# Fitting a nanobody to an LprI-like protein

The target is a lysozyme inhibitor LprI-like N-terminal domain-containing protein.

Target sequence: MHHQPWIFGLAVTLLLGVGGGSSAARAAPLDCSHIELSEQVDRCAQQDKERADNALNQSYQALLERVHNLYPRSLLQEQEYLGKLKNAQRAWIKYRDSTCVLEAFEVAPGKPAHVTLINRCVTRLSNERSRYLEQLLPQ

Starting nanobody: EVQLVESGGGLVQTGGSLRLSCTASGSIFSFVLMGWYRQVPGTQYELVAGISSSGSAKYEDSVKGRFTISRDNAKNTLYLQMNSLKPEDTGMYYCAGWDVKGFEDSWGQGTQVTVSS

The site is a mostly helical surface running from target Leu56 to Ile93, with target Pro72 in a loop. Each chain is numbered sequentially, without an antibody numbering scheme, and residues belong to the binder unless labelled as the target's.

All structures and outcomes here are computed predictions of the interface, not measurements. Each variant is made from the incumbent, the best design so far. The first incumbent, the starting nanobody, has no reliable pose on the target.

## The binding loops

Problem: Gly50His/Val100Leu enlarges residues in the CDR2 and CDR3 loops, neither with known contacts. What is your verdict?

Solution: Neutral; predicted binding is flat. The added bulk yields no dependable pose, and the edits are dropped.

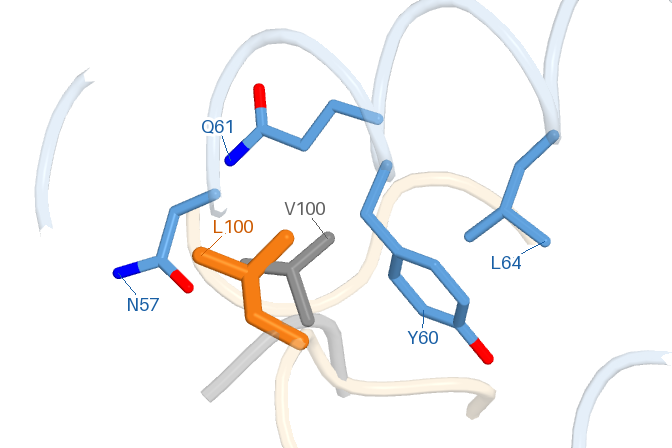
Val100Leu near target Asn57, Tyr60, Gln61 and Leu64, with the old side chain gray, the new one orange and target residues blue. Only one of the repeated predictions is pictured each time, with dashes for its possible hydrogen bonds; a bond that most other predictions lack is treated as absent in the text.

Problem: Ser53Ala/Tyr59Ser removes a hydroxyl and a ring from CDR2, their partners unknown. What happens to binding?

Solution: Modelled binding stays put. The pose remains uncertain, and the incumbent stands.

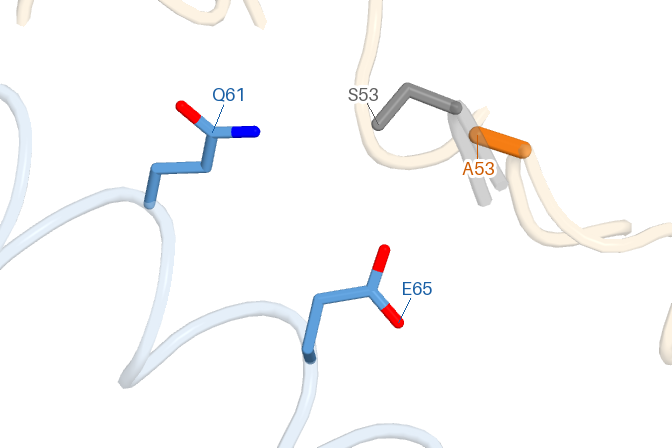
Ser53Ala with target Gln61 and Glu65.

Problem: Tyr59Phe/Phe103Leu takes a hydroxyl from CDR2 and a ring from CDR3, again without known contacts. Which way does affinity shift?

Solution: Neither way; predicted affinity is about unchanged. The nanobody still does not settle, and neither edit is kept.

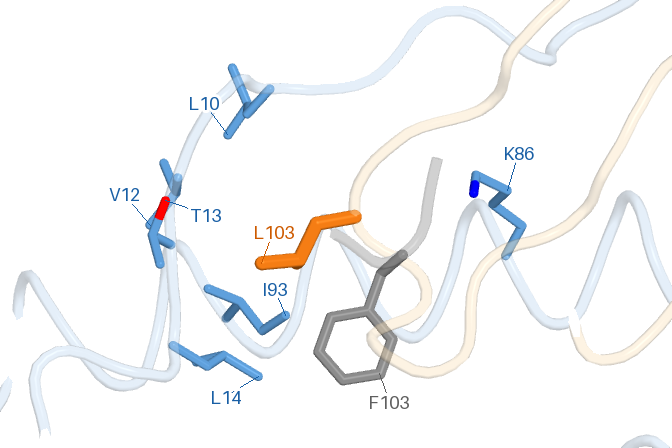
Phe103Leu near target Leu14, Lys86 and Ile93, with the old binder laid onto the new pose.

Problem: Val32Met/Ile51Val lengthens a hydrophobic side chain in CDR1 and shortens one in CDR2. Neither has established partners. How would you judge it?

Solution: Unfavourable; predicted binding goes down, so the incumbent stays. There are no trustworthy contacts to explain why.

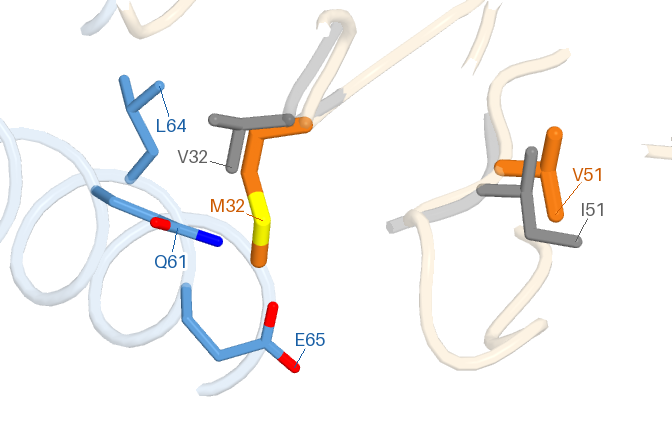
Val32Met/Ile51Val with target Gln61, Leu64 and Glu65.

Problem: Ser30Asn/Trp98Phe puts an amide in CDR1 and a smaller ring in CDR3, with contacts still unknown. What does binding do?

Solution: Computed binding holds level. No clear pose emerges, and both edits are set aside.

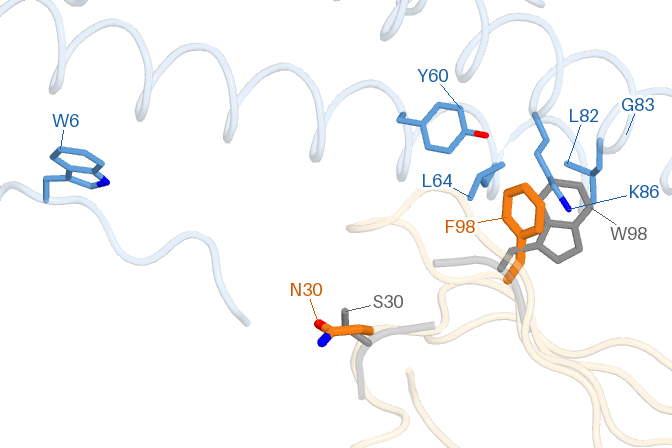
Ser30Asn/Trp98Phe with target Tyr60, Leu64, Leu82 and Lys86.

Problem: Lys101Arg/Phe103Trp preserves charge and aromatic character at two CDR3 positions with no assigned partners. Can you predict the direction?

Solution: Neither up nor down; expected affinity is much the same. Placement stays doubtful, and the start remains the incumbent.

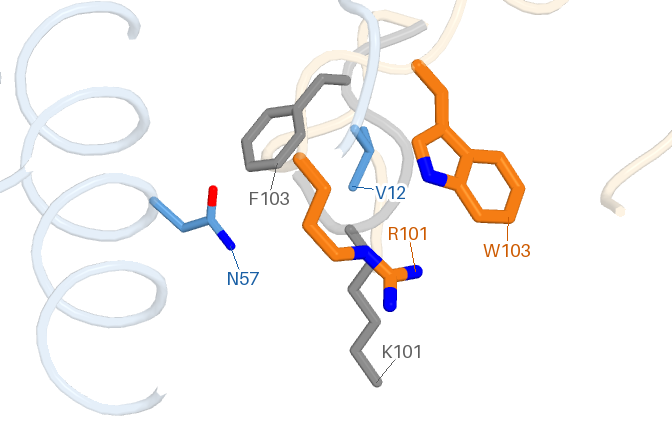
Lys101Arg/Phe103Trp near target Val12 and Asn57, with the old binder laid onto the new pose.

## CDR3 and CDR1

Problem: Asp99Tyr replaces a CDR3 acid, its contacts unknown, with an aromatic ring. What is your verdict?

Solution: Favourable; predicted binding goes up greatly, and this becomes the incumbent. A defined pose appears, yet Tyr99 only grazes target Tyr60. Losing the charge may therefore matter more than gaining the ring.

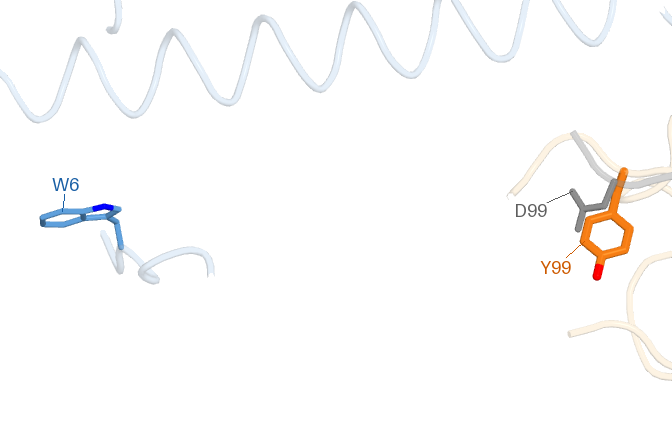
Asp99Tyr with target Trp6.

Problem: Tyr99 brushes target Tyr60, while Phe103 nestles against target Leu56, Tyr60, Gln89 and Ile93. What happens with Tyr99Val/Phe103Arg?

Solution: Predicted binding decreases sharply, the pose becomes unreliable, and the incumbent stays. Charged arginine probably suits that largely hydrophobic patch poorly, though Val99 may share the blame.

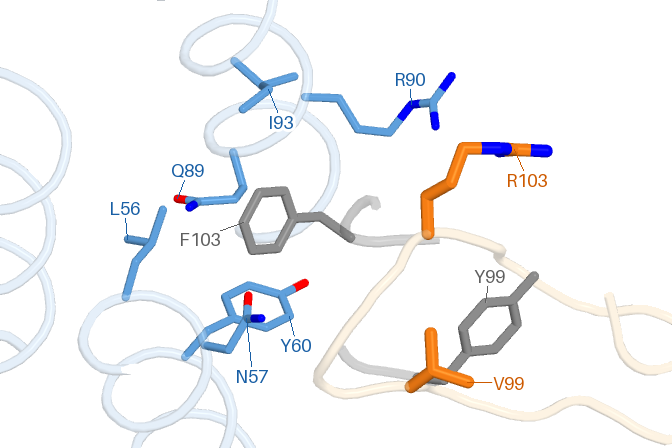
Tyr99Val/Phe103Arg laid onto the earlier pose, near target Leu56, Tyr60, Gln89 and Ile93.

Problem: Leu33 in CDR1 rests against target Leu64, His68 and Leu82. Which way does Leu33Asp move affinity?

Solution: Downward; predicted affinity drops steeply, and the edit is discarded. No clear pose survives, plausibly because burying a negative charge against leucines is costly.

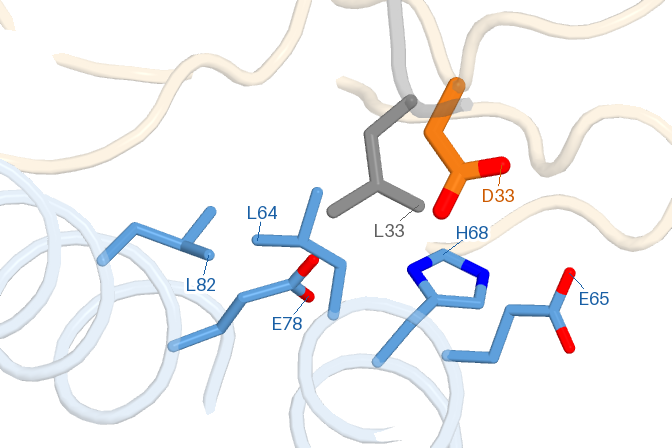
Leu33Asp laid onto the earlier pose, near target Leu64, Glu65, His68, Glu78 and Leu82.

## Around target His68 and Lys86

Problem: Ser56 in CDR2 makes a backbone hydrogen bond to target His68, and Trp98 has no steady partner. How would you rate Ser56Thr/Trp98Tyr?

Solution: Favourable; modelled binding goes up, and both edits carry forward. Thr56 keeps the bond and also packs against target His68. Tyr98 meets target Leu82 and Lys86, although Val100 leaves target Tyr60. The added methyl, the smaller ring or both may improve the fit.

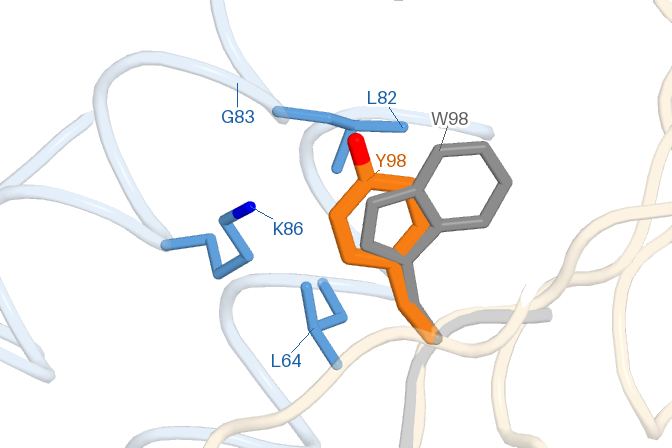
Trp98Tyr near target Leu64, Leu82 and Lys86, with the old binder laid onto the new pose.

Problem: Ser52 in CDR2 lies against target His68, and Tyr99 skims target Tyr60. What does Ser52His/Tyr99Met do to binding?

Solution: Computed binding decreases greatly, leaving no dependable pose, and the incumbent holds. A histidine ring may crowd target His68, but its effect cannot be separated from that of Met99.

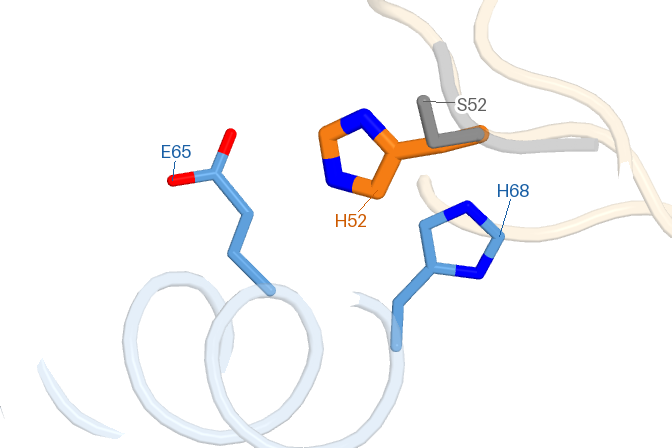
Ser52His with target Glu65 and His68.

Problem: Thr56 bonds to and packs against target His68, while Tyr99 still grazes target Tyr60. Where does Thr56Ser/Tyr99Ile send affinity?

Solution: In neither direction; predicted affinity is about unchanged, so the incumbent stays. Ser56 keeps only the backbone bond, Ile99 brushes target Tyr60, and Val100 regains its packing there. Position 99 apparently does not need a ring.

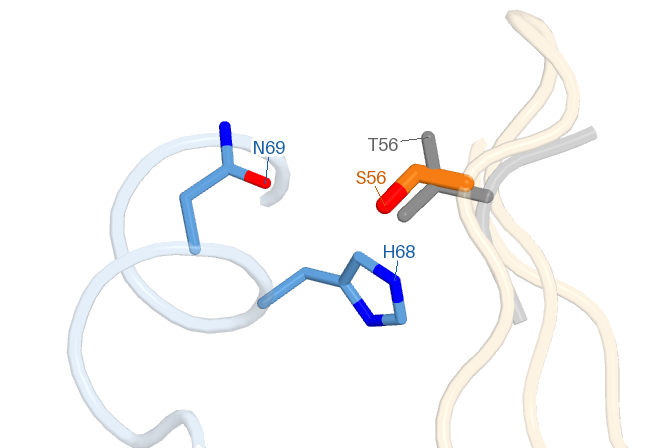
Thr56Ser with target His68 and Asn69.

## From target Leu64 to Arg90

Problem: Val32 touches target Gln61, Leu64 and Glu65, and Gly102 in CDR3 makes a backbone hydrogen bond to target Arg90. What is your verdict on Val32Leu/Gly102Pro?

Solution: Unfavourable; predicted binding goes down, and the pair is dropped. Pro102 keeps the bond and reaches target Tyr60 and Gln89, but Leu32 loses target Gln61 and the pose shifts. Despite gains elsewhere, Leu33 leaves target Leu64, and framework Tyr45 and Leu47 lose backbone bonds to target Gln79. Either leucine's bulk or proline's rigidity could cause the shift.

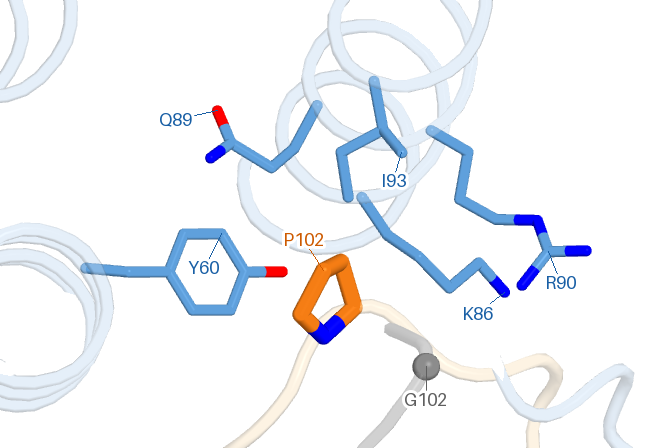
Gly102Pro near target Tyr60, Gln89 and Arg90, with the old binder laid onto the new pose.

Problem: Gly102 bonds to target Arg90, and Asp105 in CDR3 packs and forms a salt bridge with target Lys86. What follows from Gly102Ser/Asp105Thr?

Solution: Modelled binding decreases sharply, and the incumbent remains. Ser102 loses its bond and merely brushes target Tyr60, while Thr105 offers target Lys86 only a hydrogen bond. Tyr98 also leaves that lysine, and Val100 leaves target Asn57. Loosening the hold on both basic residues is a likely cause.

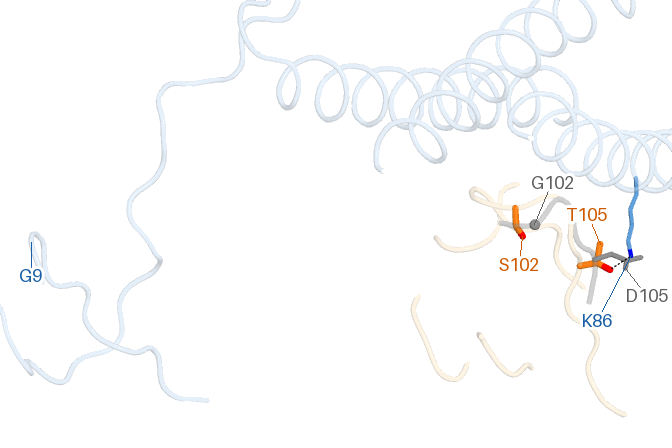
Gly102Ser/Asp105Thr with target Gly9 and Lys86.

Problem: Leu33Gln puts a neutral amide where leucine meets target Leu64, His68 and Leu82. Which direction do you predict?

Solution: Downward; expected affinity falls a long way, the pose turns uncertain, and Leu33 stays. Glutamine may reach too far to find a hydrogen-bond partner in this snug spot.

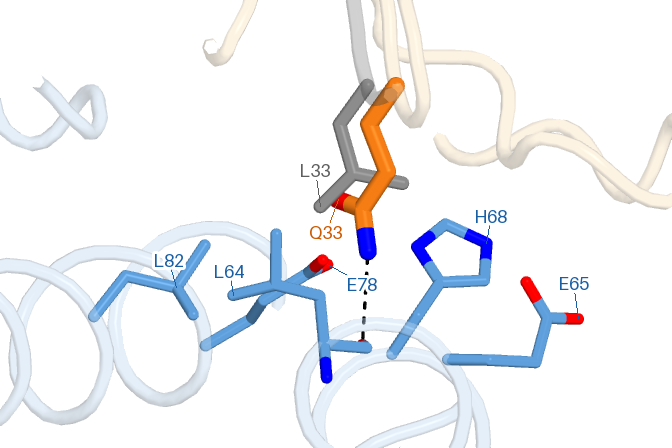
Leu33Gln with target Leu64, His68 and Leu82.

Problem: Phe29 in CDR1 has no steady contact. Lys58 in CDR2 bonds to the backbone of target His68, packs against target His68 and Leu75, and forms a salt bridge with target Glu78. Gly102 bonds to target Arg90. How would you judge Phe29Ser/Lys58Asn/Gly102Asp?

Solution: Favourable; predicted binding goes up, giving a new incumbent. Asn58 gives up target Leu75 and Glu78, but keeps its hold on target His68, adds a hydrogen bond to it and touches target Pro72. Ser29 remains unengaged, and Asp102 retains the backbone bond. The compact amide may fit better, or the acid may complement target Arg90; no edit is tested alone.

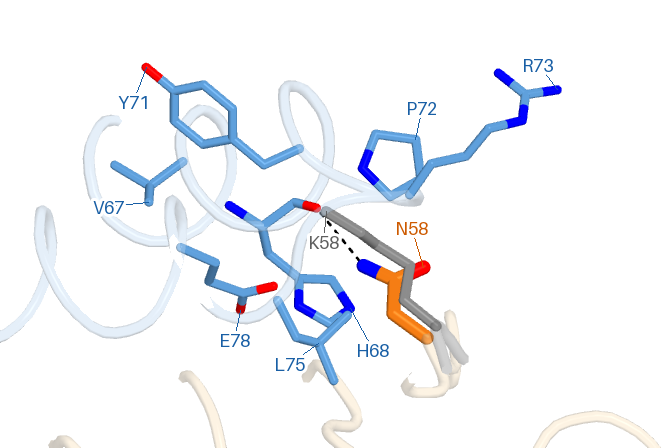
Lys58Asn with target His68, Pro72, Leu75 and Glu78.

Problem: Leu33 packs against target Leu64, His68 and Leu82, and Glu104 in CDR3 forms a salt bridge with target Arg90. What happens with Leu33Asn/Glu104Gly?

Solution: Predicted binding increases, and both edits are kept. Asn33 still touches both target leucines and hydrogen-bonds to the backbone of target Leu64. Ser53 gains a bond to target Glu65, while Gly104 only grazes target Arg90. Uncharged, unlike aspartate, and shorter than glutamine, asparagine may place a donor just where it can bond, though Gly104 could also contribute.

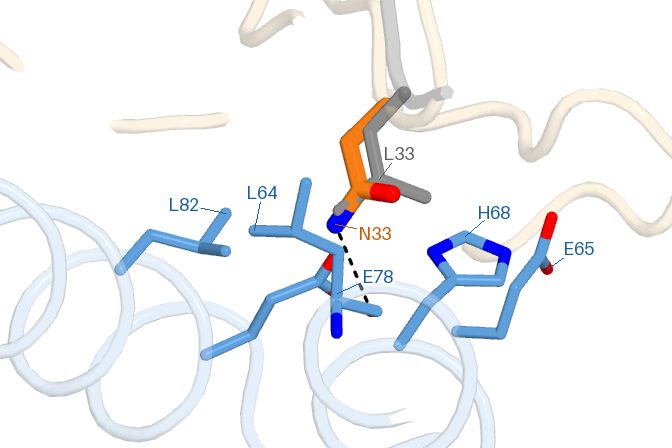
Leu33Asn with target Leu64, Glu65, His68 and Leu82.

## The whole interface

The best design carries Phe29Ser/Leu33Asn/Ser56Thr/Lys58Asn/Trp98Tyr/Asp99Tyr/Gly102Asp/Glu104Gly. It has a confidently modelled interface and is predicted to bind far better than the start.

Final sequence: EVQLVESGGGLVQTGGSLRLSCTASGSISSFVNMGWYRQVPGTQYELVAGISSSGTANYEDSVKGRFTISRDNAKNTLYLQMNSLKPEDTGMYYCAGYYVKDFGDSWGQGTQVTVSS

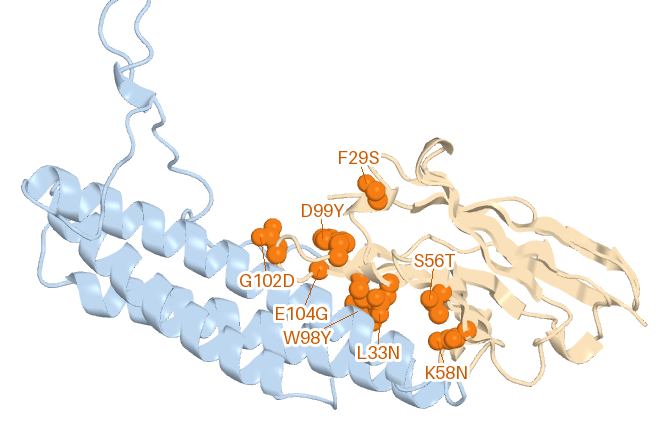
The final complex, with the target pale blue, the binder pale orange and side chains that differ from the start as orange spheres.

In CDR3, the predictions favour hydrophobic Phe103 on the patch around target Tyr60 and Ile93, aromatic Tyr98 and acidic Asp105 at target Lys86, and a backbone bond from position 102 to target Arg90. Val100 packs against target Asn57 and Gln61. Position 99 does far better with tyrosine than aspartate and seems to accept isoleucine.

Around target Leu64 and His68, they favour compact side chains: Val32 and Ser52 for packing, and Asn33, Ser53, Thr56 and Asn58 for hydrogen bonds. Framework Tyr37, Tyr45 and Leu47 hold target Gln79.

The predictions argue most directly against aspartate or glutamine at 33. Paired edits also suggest avoiding charge at 103, extra bulk at 32 or 52, proline or serine at 102, and loss of the acid at 105.